# Fitting a nanobody to a mixed surface on L-dopachrome isomerase

This site on L-dopachrome isomerase, from flowering plants (Mesangiospermae), mixes leucines, prolines and a tyrosine with acidic side chains and exposed backbone. A binder has to cover the greasy parts while giving any buried polar group a partner. The structures and outcomes described here are all model predictions, and experiments might show otherwise.

Target sequence: MPTLNLFTNLPVDTVVASDILRDATKAVAKIIGKPESYVMILLNGGVPIAFAGTEEPAAYGELISIGGLGPSVNGKLSSTIAEILQTKLYIDSSRFYIKFYDVQRSFFGFNGSTF

Starting nanobody: QVQLQESGGGLVQAGGSLRLSCAASGTDFRIVGAGWYRQAPGKERELVAGITSGGKTFYADSVKGRFTISRDNAKNTVYLQMNSLKPEDTAVYYCAVIVLILDSSRPYYYYWGQGTQVTVSS

Predicted starting complex, target first:
Amino acid sequence: MPTLNLFTNLPVDTVVASDILRDATKAVAKIIGKPESYVMILLNGGVPIAFAGTEEPAAYGELISIGGLGPSVNGKLSSTIAEILQTKLYIDSSRFYIKFYDVQRSFFGFNGSTF
Amino acid sequence: QVQLQESGGGLVQAGGSLRLSCAASGTDFRIVGAGWYRQAPGKERELVAGITSGGKTFYADSVKGRFTISRDNAKNTVYLQMNSLKPEDTAVYYCAVIVLILDSSRPYYYYWGQGTQVTVSS
């Protein structure tokens, strides 16, 4: 159920996308402590972004989880996801925002029901 | 269209140096990010070094202090200076770049080089 939604103004070709999706899945599962089978990663390239008055390379993320979040975990998620984006897309970590959402089971649908 | 030409590979003795070049050519573009990767036989391709659009450099732990990535914007060329080479640095080295095309649509493209062999003898 951890869901990471990533947006960037850079293009993401099929090969680079697969690498990011794989690395992000493993990182999110390991850091939150949940099975990879419940992790979803969305990667949106070519999205217009302005940050600090420029359209230079940038990214935004939202991470939604039923528990497993907190200051220490969130810090590690932020730094690890920033490193993936730097390594694969050459995006400066200073041009990346990520927001964390802790949600209740009844507000998260799966398999025709809620958790 | 942008094309990449890698050069500077070859055979060198341990402790020696090589400088790899990745020259981008084409009409009205800007490099917004670049990296060097390597792949040894039987191993997965790995990041060696990269440089962001803002000029921030980053390196794999195995090469920190020995390798330096840089770029020359006037020549549209990305370099990898490799010093204190070791036999375990033997691999095919690939450059990868993201470019911004400076036409009215201003698209971004991701390009890979063809690879250049580096062989470090003991």
């Amino acid at each position: 159920m951890p869901t990471l939604n990533l947006f960037t103004n850079l293009p993401v070709d099929t090969v680079v996308a697969s690498d990011i999706l794989r690395d992000a899945t493993k990182a999110v599962a390991k850091i939150i402590g949940k099975p990879e089978s419940y992790v979803m990663i969305l990667l949106n390239g070519g999205v217009p972004i302005a940050f600090a008055g420029t359209e230079e390379p940038a990214a935004y993320g939202e991470l939604i989880s039923i528990g497993g979040l907190g200051p220490s975990v969130n810090g590690k998620l932020s730094s690890t996801i920033a490193e993936i984006l730097q390594t694969k897309l050459y995006i400066d970590s200073s041009r990346f925002y990520i927001k964390f959402y802790d949600v209740q089971r009844s507000f998260f649908g799966f398999n025709g029901s809620t958790f | 269209q942008v094309q990449l030409q890698e050069s500077g590979g070859g055979l060198v003795q341990a402790g020696g140096s090589l400088r790899l070049s990745c020259a981008a050519s084409g009409t009205d573009f800007r490099i917004v990010g670049a990296g060097w990767y390597r792949q040894a036989p039987g191993k997965e391709r790995e990041l060696v070094a990269g440089i962001t659009s803002g000029g921030k450099t980053f390196y794999a732990d195995s090469v920190k202090g020995r390798f330096t990535i840089s770029r020359d914007n006037a020549k549209n060329t990305v370099y990898l200076q490799m010093n204190s080479l070791k036999p375990e640095d033997t691999a095919v080295y690939y450059c990868a770049v993201i470019v911004l095309i400076l036409d009215s649509s201003r698209p971004y493209y991701y390009y890979w080089g063809q690879g250049t062999q580096v062989t470090v003898s003991s």

Numbering runs sequentially along each chain, without an antibody scheme. The site comprises the target's helical Val16 and Gln86 to Leu89, with loop residues Asn9 to Pro11, Glu55 to Pro57 and Tyr90 to Ser93. Each round makes one or more swaps in the incumbent, the best design so far, and is judged against it.

## 1. p.Tyr110Asp

The binder's Tyr110, in CDR3, rests against target Val16 and Tyr90 and hydrogen-bonds to both Tyr90 and the Lys88 backbone. Replacing it with aspartate is predicted to destabilize the complex greatly. Those contacts vanish, and the new carboxylate lies near target Asp13. Lost packing and charge repulsion probably both contribute. The starting design stays.

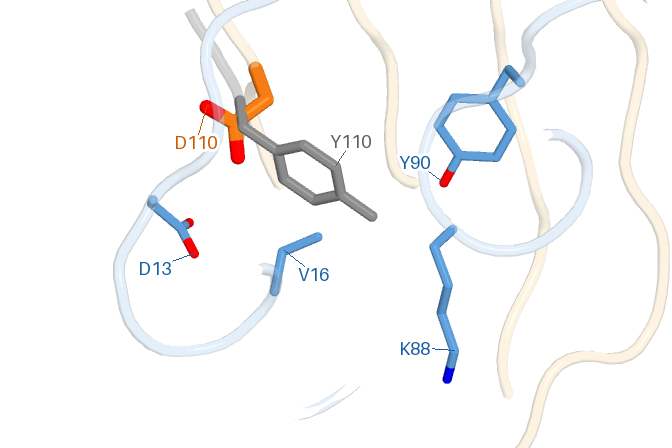
p.Tyr110Asp, with the old side chain in gray, the new one in orange, and target Asp13, Val16, Lys88 and Tyr90 in blue. Only one of the repeated predictions is pictured each time, with dashes for its possible hydrogen bonds; a bond that most other predictions lack is treated as absent in the text.

## 2. p.Gly33Gln and p.Ile51Leu

Binder Gly33 in CDR1 and Ile51 in CDR2 each only graze target Tyr90. With both swapped, the modelled interaction gets much weaker, and the pair is dropped. No reliable binding arrangement emerges. Glutamine may need room that glycine left free, but its effect cannot be separated from the leucine's.

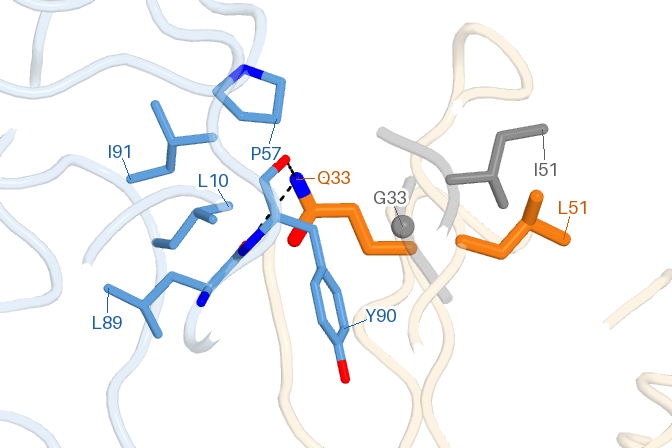
p.Gly33Gln and p.Ile51Leu, with target Leu10, Pro57, Leu89, Tyr90 and Ile91.

## 3. p.Ala96Arg

Ala96, in the binder's CDR3, hardly reaches target Tyr90. Arginine here is predicted to stabilize the complex, and this design becomes the incumbent.

Arg96 lies against target Tyr90 and hydrogen-bonds to it and to the Lys88 backbone. Its length and hydrogen-bond donors seem well suited to a helix end, where backbone carbonyls are often available. Elsewhere, binder Tyr110 gains target Pro11 but leaves Val16, binder Ile98 leaves target Leu89, and binder Tyr37 loses its bond to the target's Thr87 backbone.

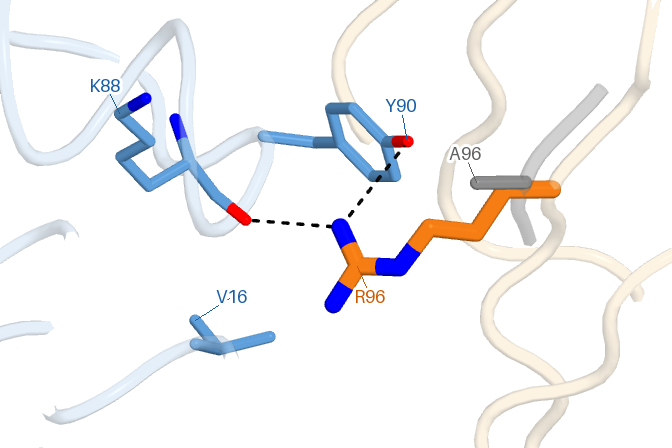
p.Ala96Arg, with target Val16, Lys88 and Tyr90.

## 4. p.Gly33Tyr and p.Gly54Ser

Binder Gly33 sits at the fringe of target Tyr90, while Gly54 in CDR2 bonds through its backbone to target Asp92. These swaps make the modelled interaction far weaker and are discarded.

Tyr33 does pack against target Tyr90, but the binder shifts. Ser54 holds no lasting contact, binder Thr52 lets go of target Asp92, and binder Tyr37 loses its bond to target Tyr90. New contacts, including a salt bridge from binder Arg96 to target Asp13, apparently cannot compensate. Crowding at position 33 would fit round 2 as well, though neither round isolates it.

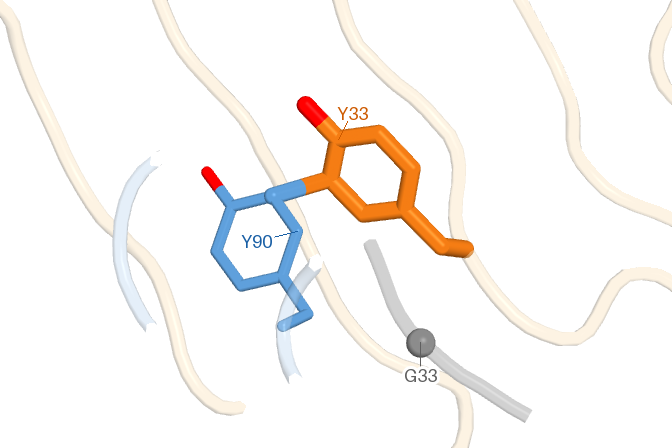
p.Gly33Tyr, with target Tyr90.

## 5. p.Phe58Leu and p.Tyr108Gly

The binder's Phe58 in CDR2 covers target Gln86, Thr87 and Tyr90. Its Tyr108 in CDR3 covers target Leu10, Pro11 and Pro57 and bonds to the Glu55 backbone. Exchanging both is predicted to destabilize the complex severely, so the incumbent stands. The variant has no dependable docked position, plausibly because two separate patches lose their aromatic cover at once.

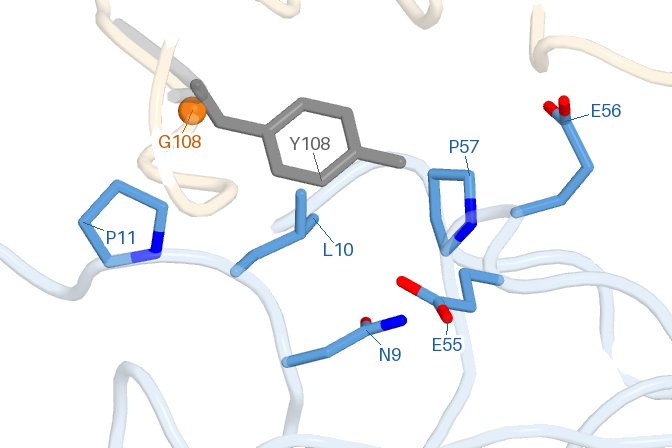
p.Tyr108Gly, with target Asn9 to Pro11 and Glu55 to Pro57.

## 6. p.Arg96Met

Binder Arg96 packs on target Tyr90 and hydrogen-bonds to it and the Lys88 backbone. With methionine, the modelled interaction gets weaker, and arginine stays. Met96 keeps the packing but makes neither bond, while binder Leu47 and Ser53 slip off target Thr87 and Pro57 respectively. Together with round 3, this suggests that arginine's polar tip matters beyond simply filling space.

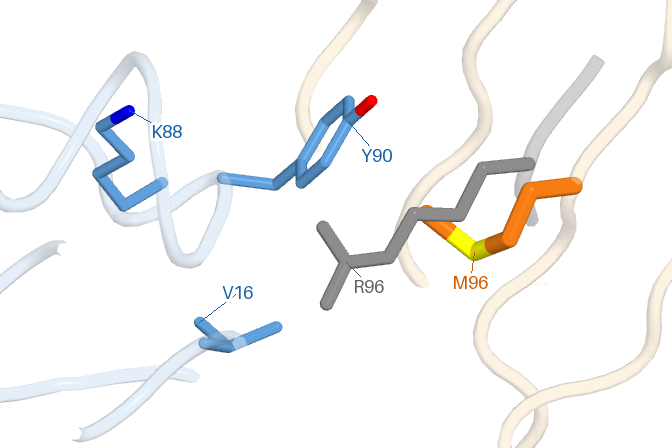
p.Arg96Met, with target Val16, Lys88 and Tyr90.

## 7. p.Phe29Leu and p.Ile98Val

Binder Phe29 in CDR1 has no persistent target contact, whereas Ile98 in CDR3 presses on target Leu10 and Tyr90. The pair is predicted to stabilize the complex and is carried forward.

Leu29 still makes no lasting contact, and Val98 only skims the residues that isoleucine touched. However, binder Tyr108 now reaches target Asn9, and binder Tyr110 reaches target Leu10 and Leu89. The smaller valine may let those rings settle closer, although either swap could be responsible.

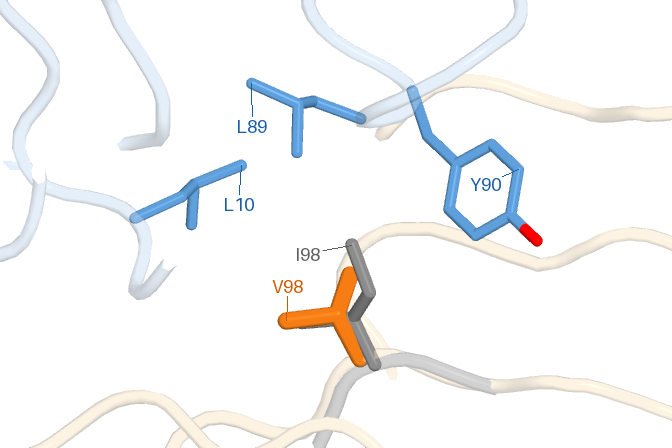
p.Ile98Val, with target Leu10, Leu89 and Tyr90.

## 8. p.Gly35Phe and p.Phe58Asp

Binder Gly35 in CDR1 lightly brushes target Tyr90, and binder Phe58 spans target Gln86, Thr87 and Tyr90. The modelled interaction weakens sharply with these swaps, and neither is kept. No trustworthy pose remains to inspect. Added bulk at 35 could obstruct the target's tyrosine, while a charge at 58 is probably a poor substitute for a broad nonpolar face.

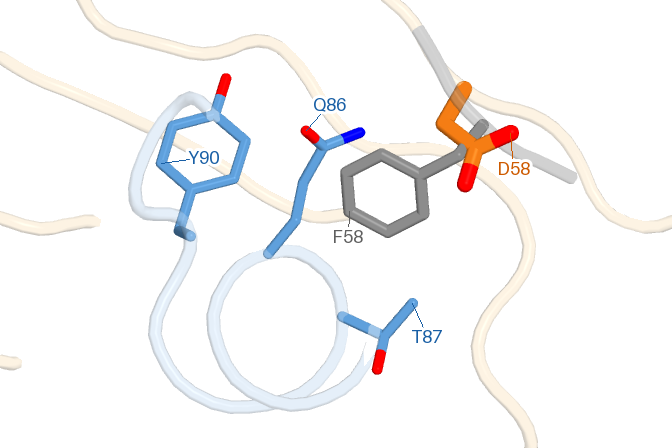
p.Phe58Asp, with target Gln86, Thr87 and Tyr90.

## 9. p.Phe58Ser and p.Tyr108Leu

Binder Phe58 lies over target Gln86, Thr87 and Tyr90. Binder Tyr108 spans target Asn9, Leu10, Pro11 and Pro57 and bonds to the Glu55 backbone. A large destabilization is predicted for this pair, leaving the incumbent in place.

Ser58 bonds to target Gln86 and touches Thr87 but misses Tyr90. Leu108 retains only target Asn9 and Leu10. Binder Arg96 trades the target's Lys88 backbone for an Asp13 salt bridge and packing on Val16. The smaller side chains seem unable to span what the rings did.

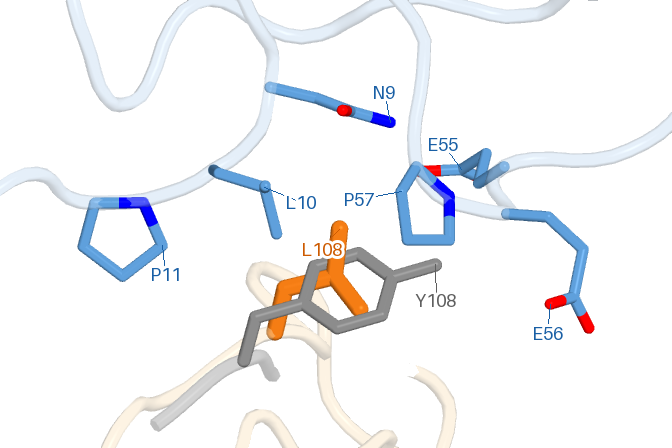
p.Tyr108Leu, with target Asn9 to Pro11 and Glu55 to Pro57.

## 10. p.Pro107Thr and p.Tyr110Phe

In the binder's CDR3, Pro107 makes no sustained target contact. Tyr110 now sits among target Leu10, Pro11, Leu89 and Tyr90, with a hydrogen bond to the Leu89 backbone. The modelled interaction gets stronger, making this variant the incumbent.

Phe110 keeps all that packing without the hydrogen bond, and Thr107 stays clear of the target. The ring therefore appears to matter more than its hydroxyl. The gain could come from burying a less polar group or from relaxing the loop at 107; the contacts do not decide.

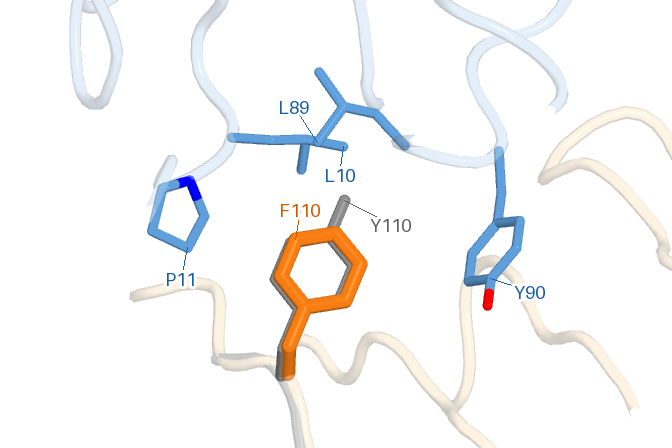
p.Tyr110Phe, with target Leu10, Pro11, Leu89 and Tyr90.

## 11. p.Phe58Pro and p.Tyr108Gly

Binder Phe58 still covers target Gln86, Thr87 and Tyr90, and binder Tyr108 bridges the target's Asn9 to Pro11 and Glu55 to Pro57 loops. The swaps are predicted to destabilize the complex heavily and are set aside. As in round 5, no credible arrangement is found. Both rings are gone, and proline may also distort the binder's backbone.

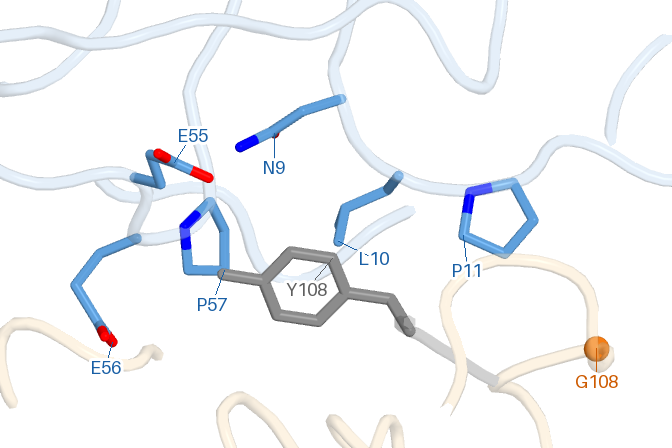
p.Tyr108Gly, with the variant overlaid on the earlier design's pose beside target Asn9 to Pro11 and Glu55 to Pro57.

## 12. p.Ile51Thr and p.Phe110Asp

Binder Ile51 scarcely meets target Tyr90, while binder Phe110 nestles against target Leu10, Pro11, Leu89 and Tyr90. The modelled interaction becomes much weaker, so the incumbent holds.

Thr51 remains marginal, but Asp110 gives up the packing and again approaches target Asp13. Binder Val98 gains contact with target Tyr90 as binder Arg96 loses its bond to that residue. Since aspartate alone was so costly in round 1, it is the likelier cause.

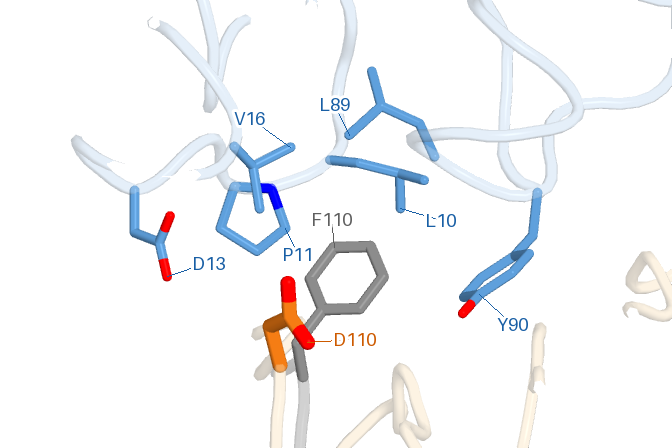
p.Phe110Asp, with target Leu10, Pro11, Asp13, Val16, Leu89 and Tyr90.

## 13. p.Ser105Asp

Ser105, in the binder's CDR3, has no regular partner on the target. Aspartate leaves the predicted stability about the same and is not adopted. It finds no partner either, which probably explains why a charge that is costly at 110 is tolerated here.

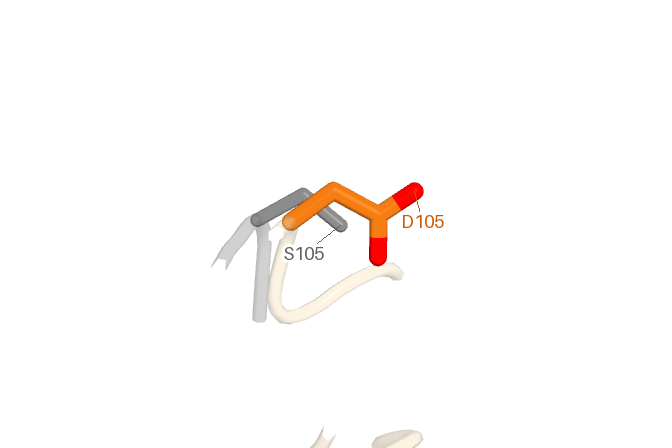
p.Ser105Asp, with no target residue near enough to draw.

## 14. p.Ser53Ile

Binder Ser53 in CDR2 leans on target Pro57. Isoleucine is predicted to destabilize the complex, and serine is retained. Ile53 touches target Glu56 as well as Pro57, so added contact alone does not account for the result. A branched nonpolar group may hinder hydration of the glutamate or strain the binder's loop.

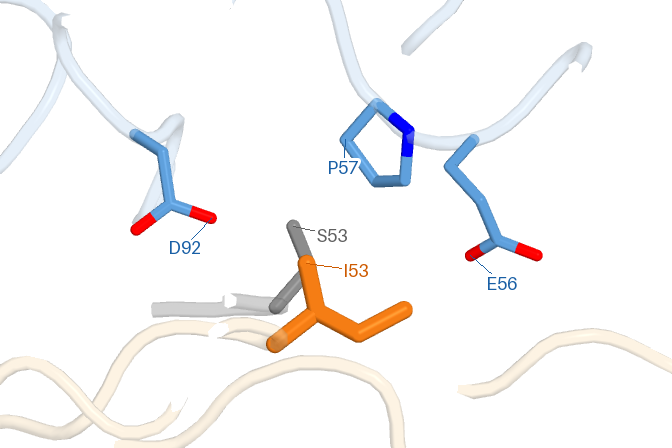
p.Ser53Ile, with target Glu56, Pro57 and Asp92.

## 15. p.Gly35Ser

Binder Gly35 makes only glancing contact with target Tyr90. The modelled interaction gets weaker with serine, so glycine stays.

Ser35 packs against target Tyr90 and hydrogen-bonds to it. Binder Ser53 gains bonds to the target's Tyr90 backbone and Asp92, and binder Gly54 also bonds to Asp92. Yet binder Tyr37 loses its bond to target Tyr90. Even a small side chain may disturb the seating of that ring, though the contacts leave the cause uncertain.

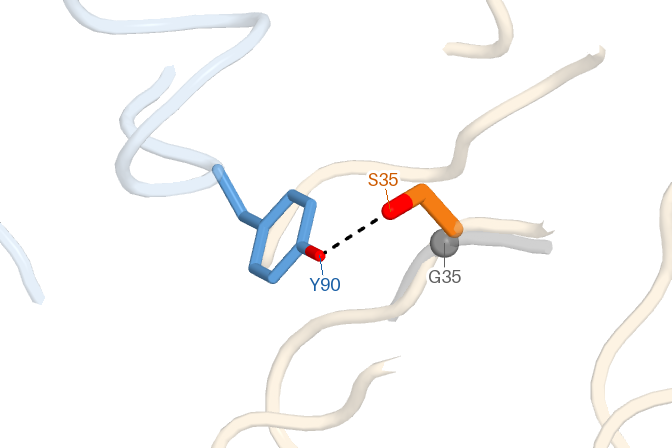
p.Gly35Ser, with target Tyr90.

## 16. p.Gly35Leu and p.Phe58Leu

Binder Gly35 borders target Tyr90, which binder Phe58 covers along with Gln86 and Thr87. Placing leucine at both is predicted to destabilize the complex strongly, and the pair is rejected. The binder finds no convincing placement. Crowding at 35 would agree with rounds 8 and 15, but the lost ring at 58 may also contribute.

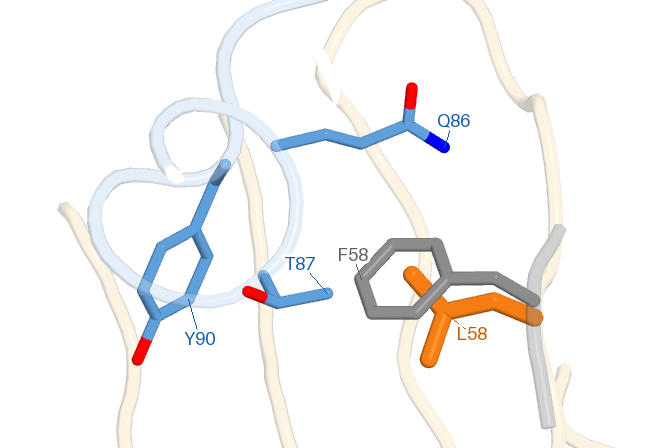
p.Phe58Leu, with target Gln86, Thr87 and Tyr90.

## 17. p.Lys56Leu

Binder Lys56 in CDR2 initially bonded to target Gln86, but now merely skirts Gln86, Asp92 and Ser93. With leucine, the modelled interaction is essentially unchanged, and the incumbent remains. Leu56 brushes target Gln86 and Asp92, suggesting that this rim position depends little on charge.

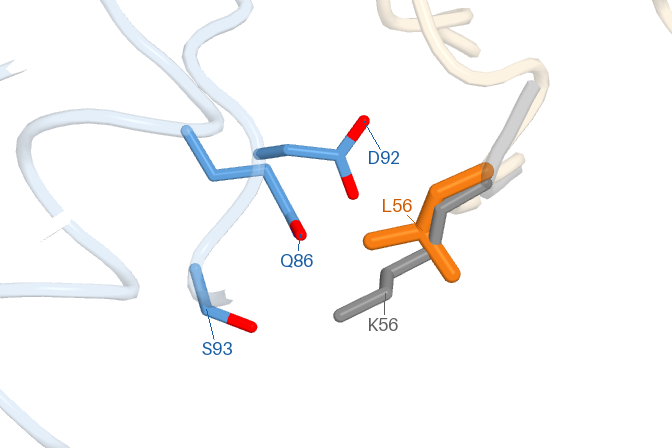
p.Lys56Leu, with target Gln86, Asp92 and Ser93.

## 18. p.Arg106Gly and p.Tyr109Glu

In the binder's CDR3, Arg106 holds no steady contact and Tyr109 just grazes target Pro11. The pair is predicted to leave stability roughly level and is not taken up. Gly106 stays off the target, and Glu109 still only grazes target Pro11. Neither side chain seems to carry much of the interface.

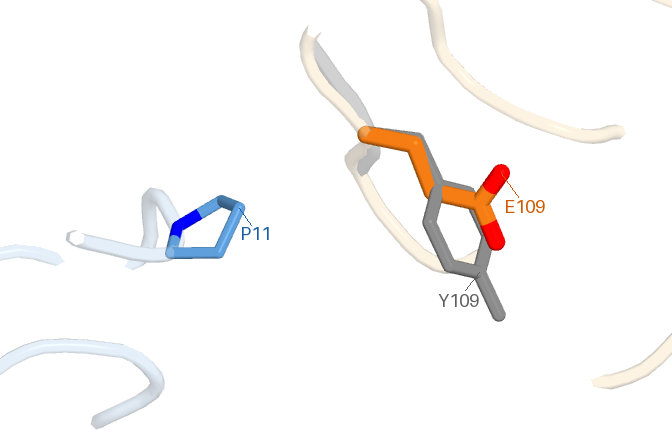
p.Tyr109Glu, with target Pro11.

## What this target wants from a binder

The best design is the incumbent from round 10, carrying p.Phe29Leu, p.Ala96Arg, p.Ile98Val, p.Pro107Thr and p.Tyr110Phe. Its modelled interaction is far stronger than the starting design's, and its interface is predicted with confidence.

Final nanobody: QVQLQESGGGLVQAGGSLRLSCAASGTDLRIVGAGWYRQAPGKERELVAGITSGGKTFYADSVKGRFTISRDNAKNTVYLQMNSLKPEDTAVYYCRVVVLILDSSRTYYFYWGQGTQVTVSS

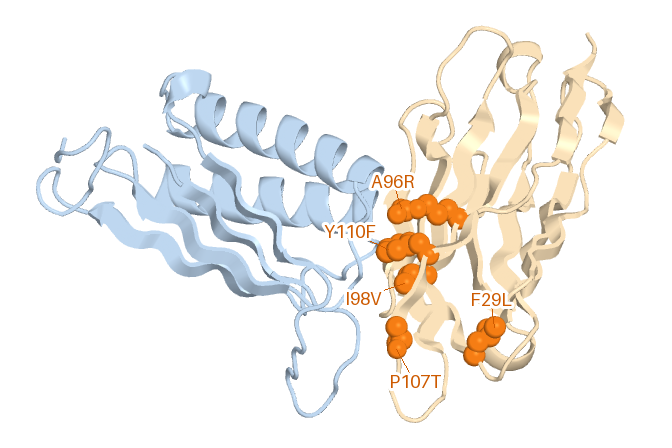
The final complex, with the target pale blue, the binder pale orange and side chains that differ from the start as orange spheres.

The predictions favor surrounding target Tyr90. Binder Tyr37 and Arg96 hydrogen-bond to it, while Thr52, Phe58 and Phe110 pack around it. Position 96 appears to want a long hydrogen-bond donor that also reaches the target's Lys88 backbone.

They also favor aromatic rings at binder positions 110, against target Leu10, Pro11 and Leu89; 108, across the Pro11 and Pro57 loops; and 58, over Gln86 and Thr87. The evidence for 58 and 108 comes entirely from paired swaps. Further support comes from contacts whose binder residues were never swapped: Arg30's salt bridge to target Glu56, Thr52's bond to target Asp92, Val32 against target Pro57 and Leu47 against target Thr87.

The predictions disfavor aspartate at binder position 110 near target Asp13, isoleucine at 53, and side chains at Gly35 and, less certainly, Gly33. Binder positions 56, 105, 106 and 109 tolerate the swaps tried. New contacts seem most useful when they leave the seating of target Tyr90 intact.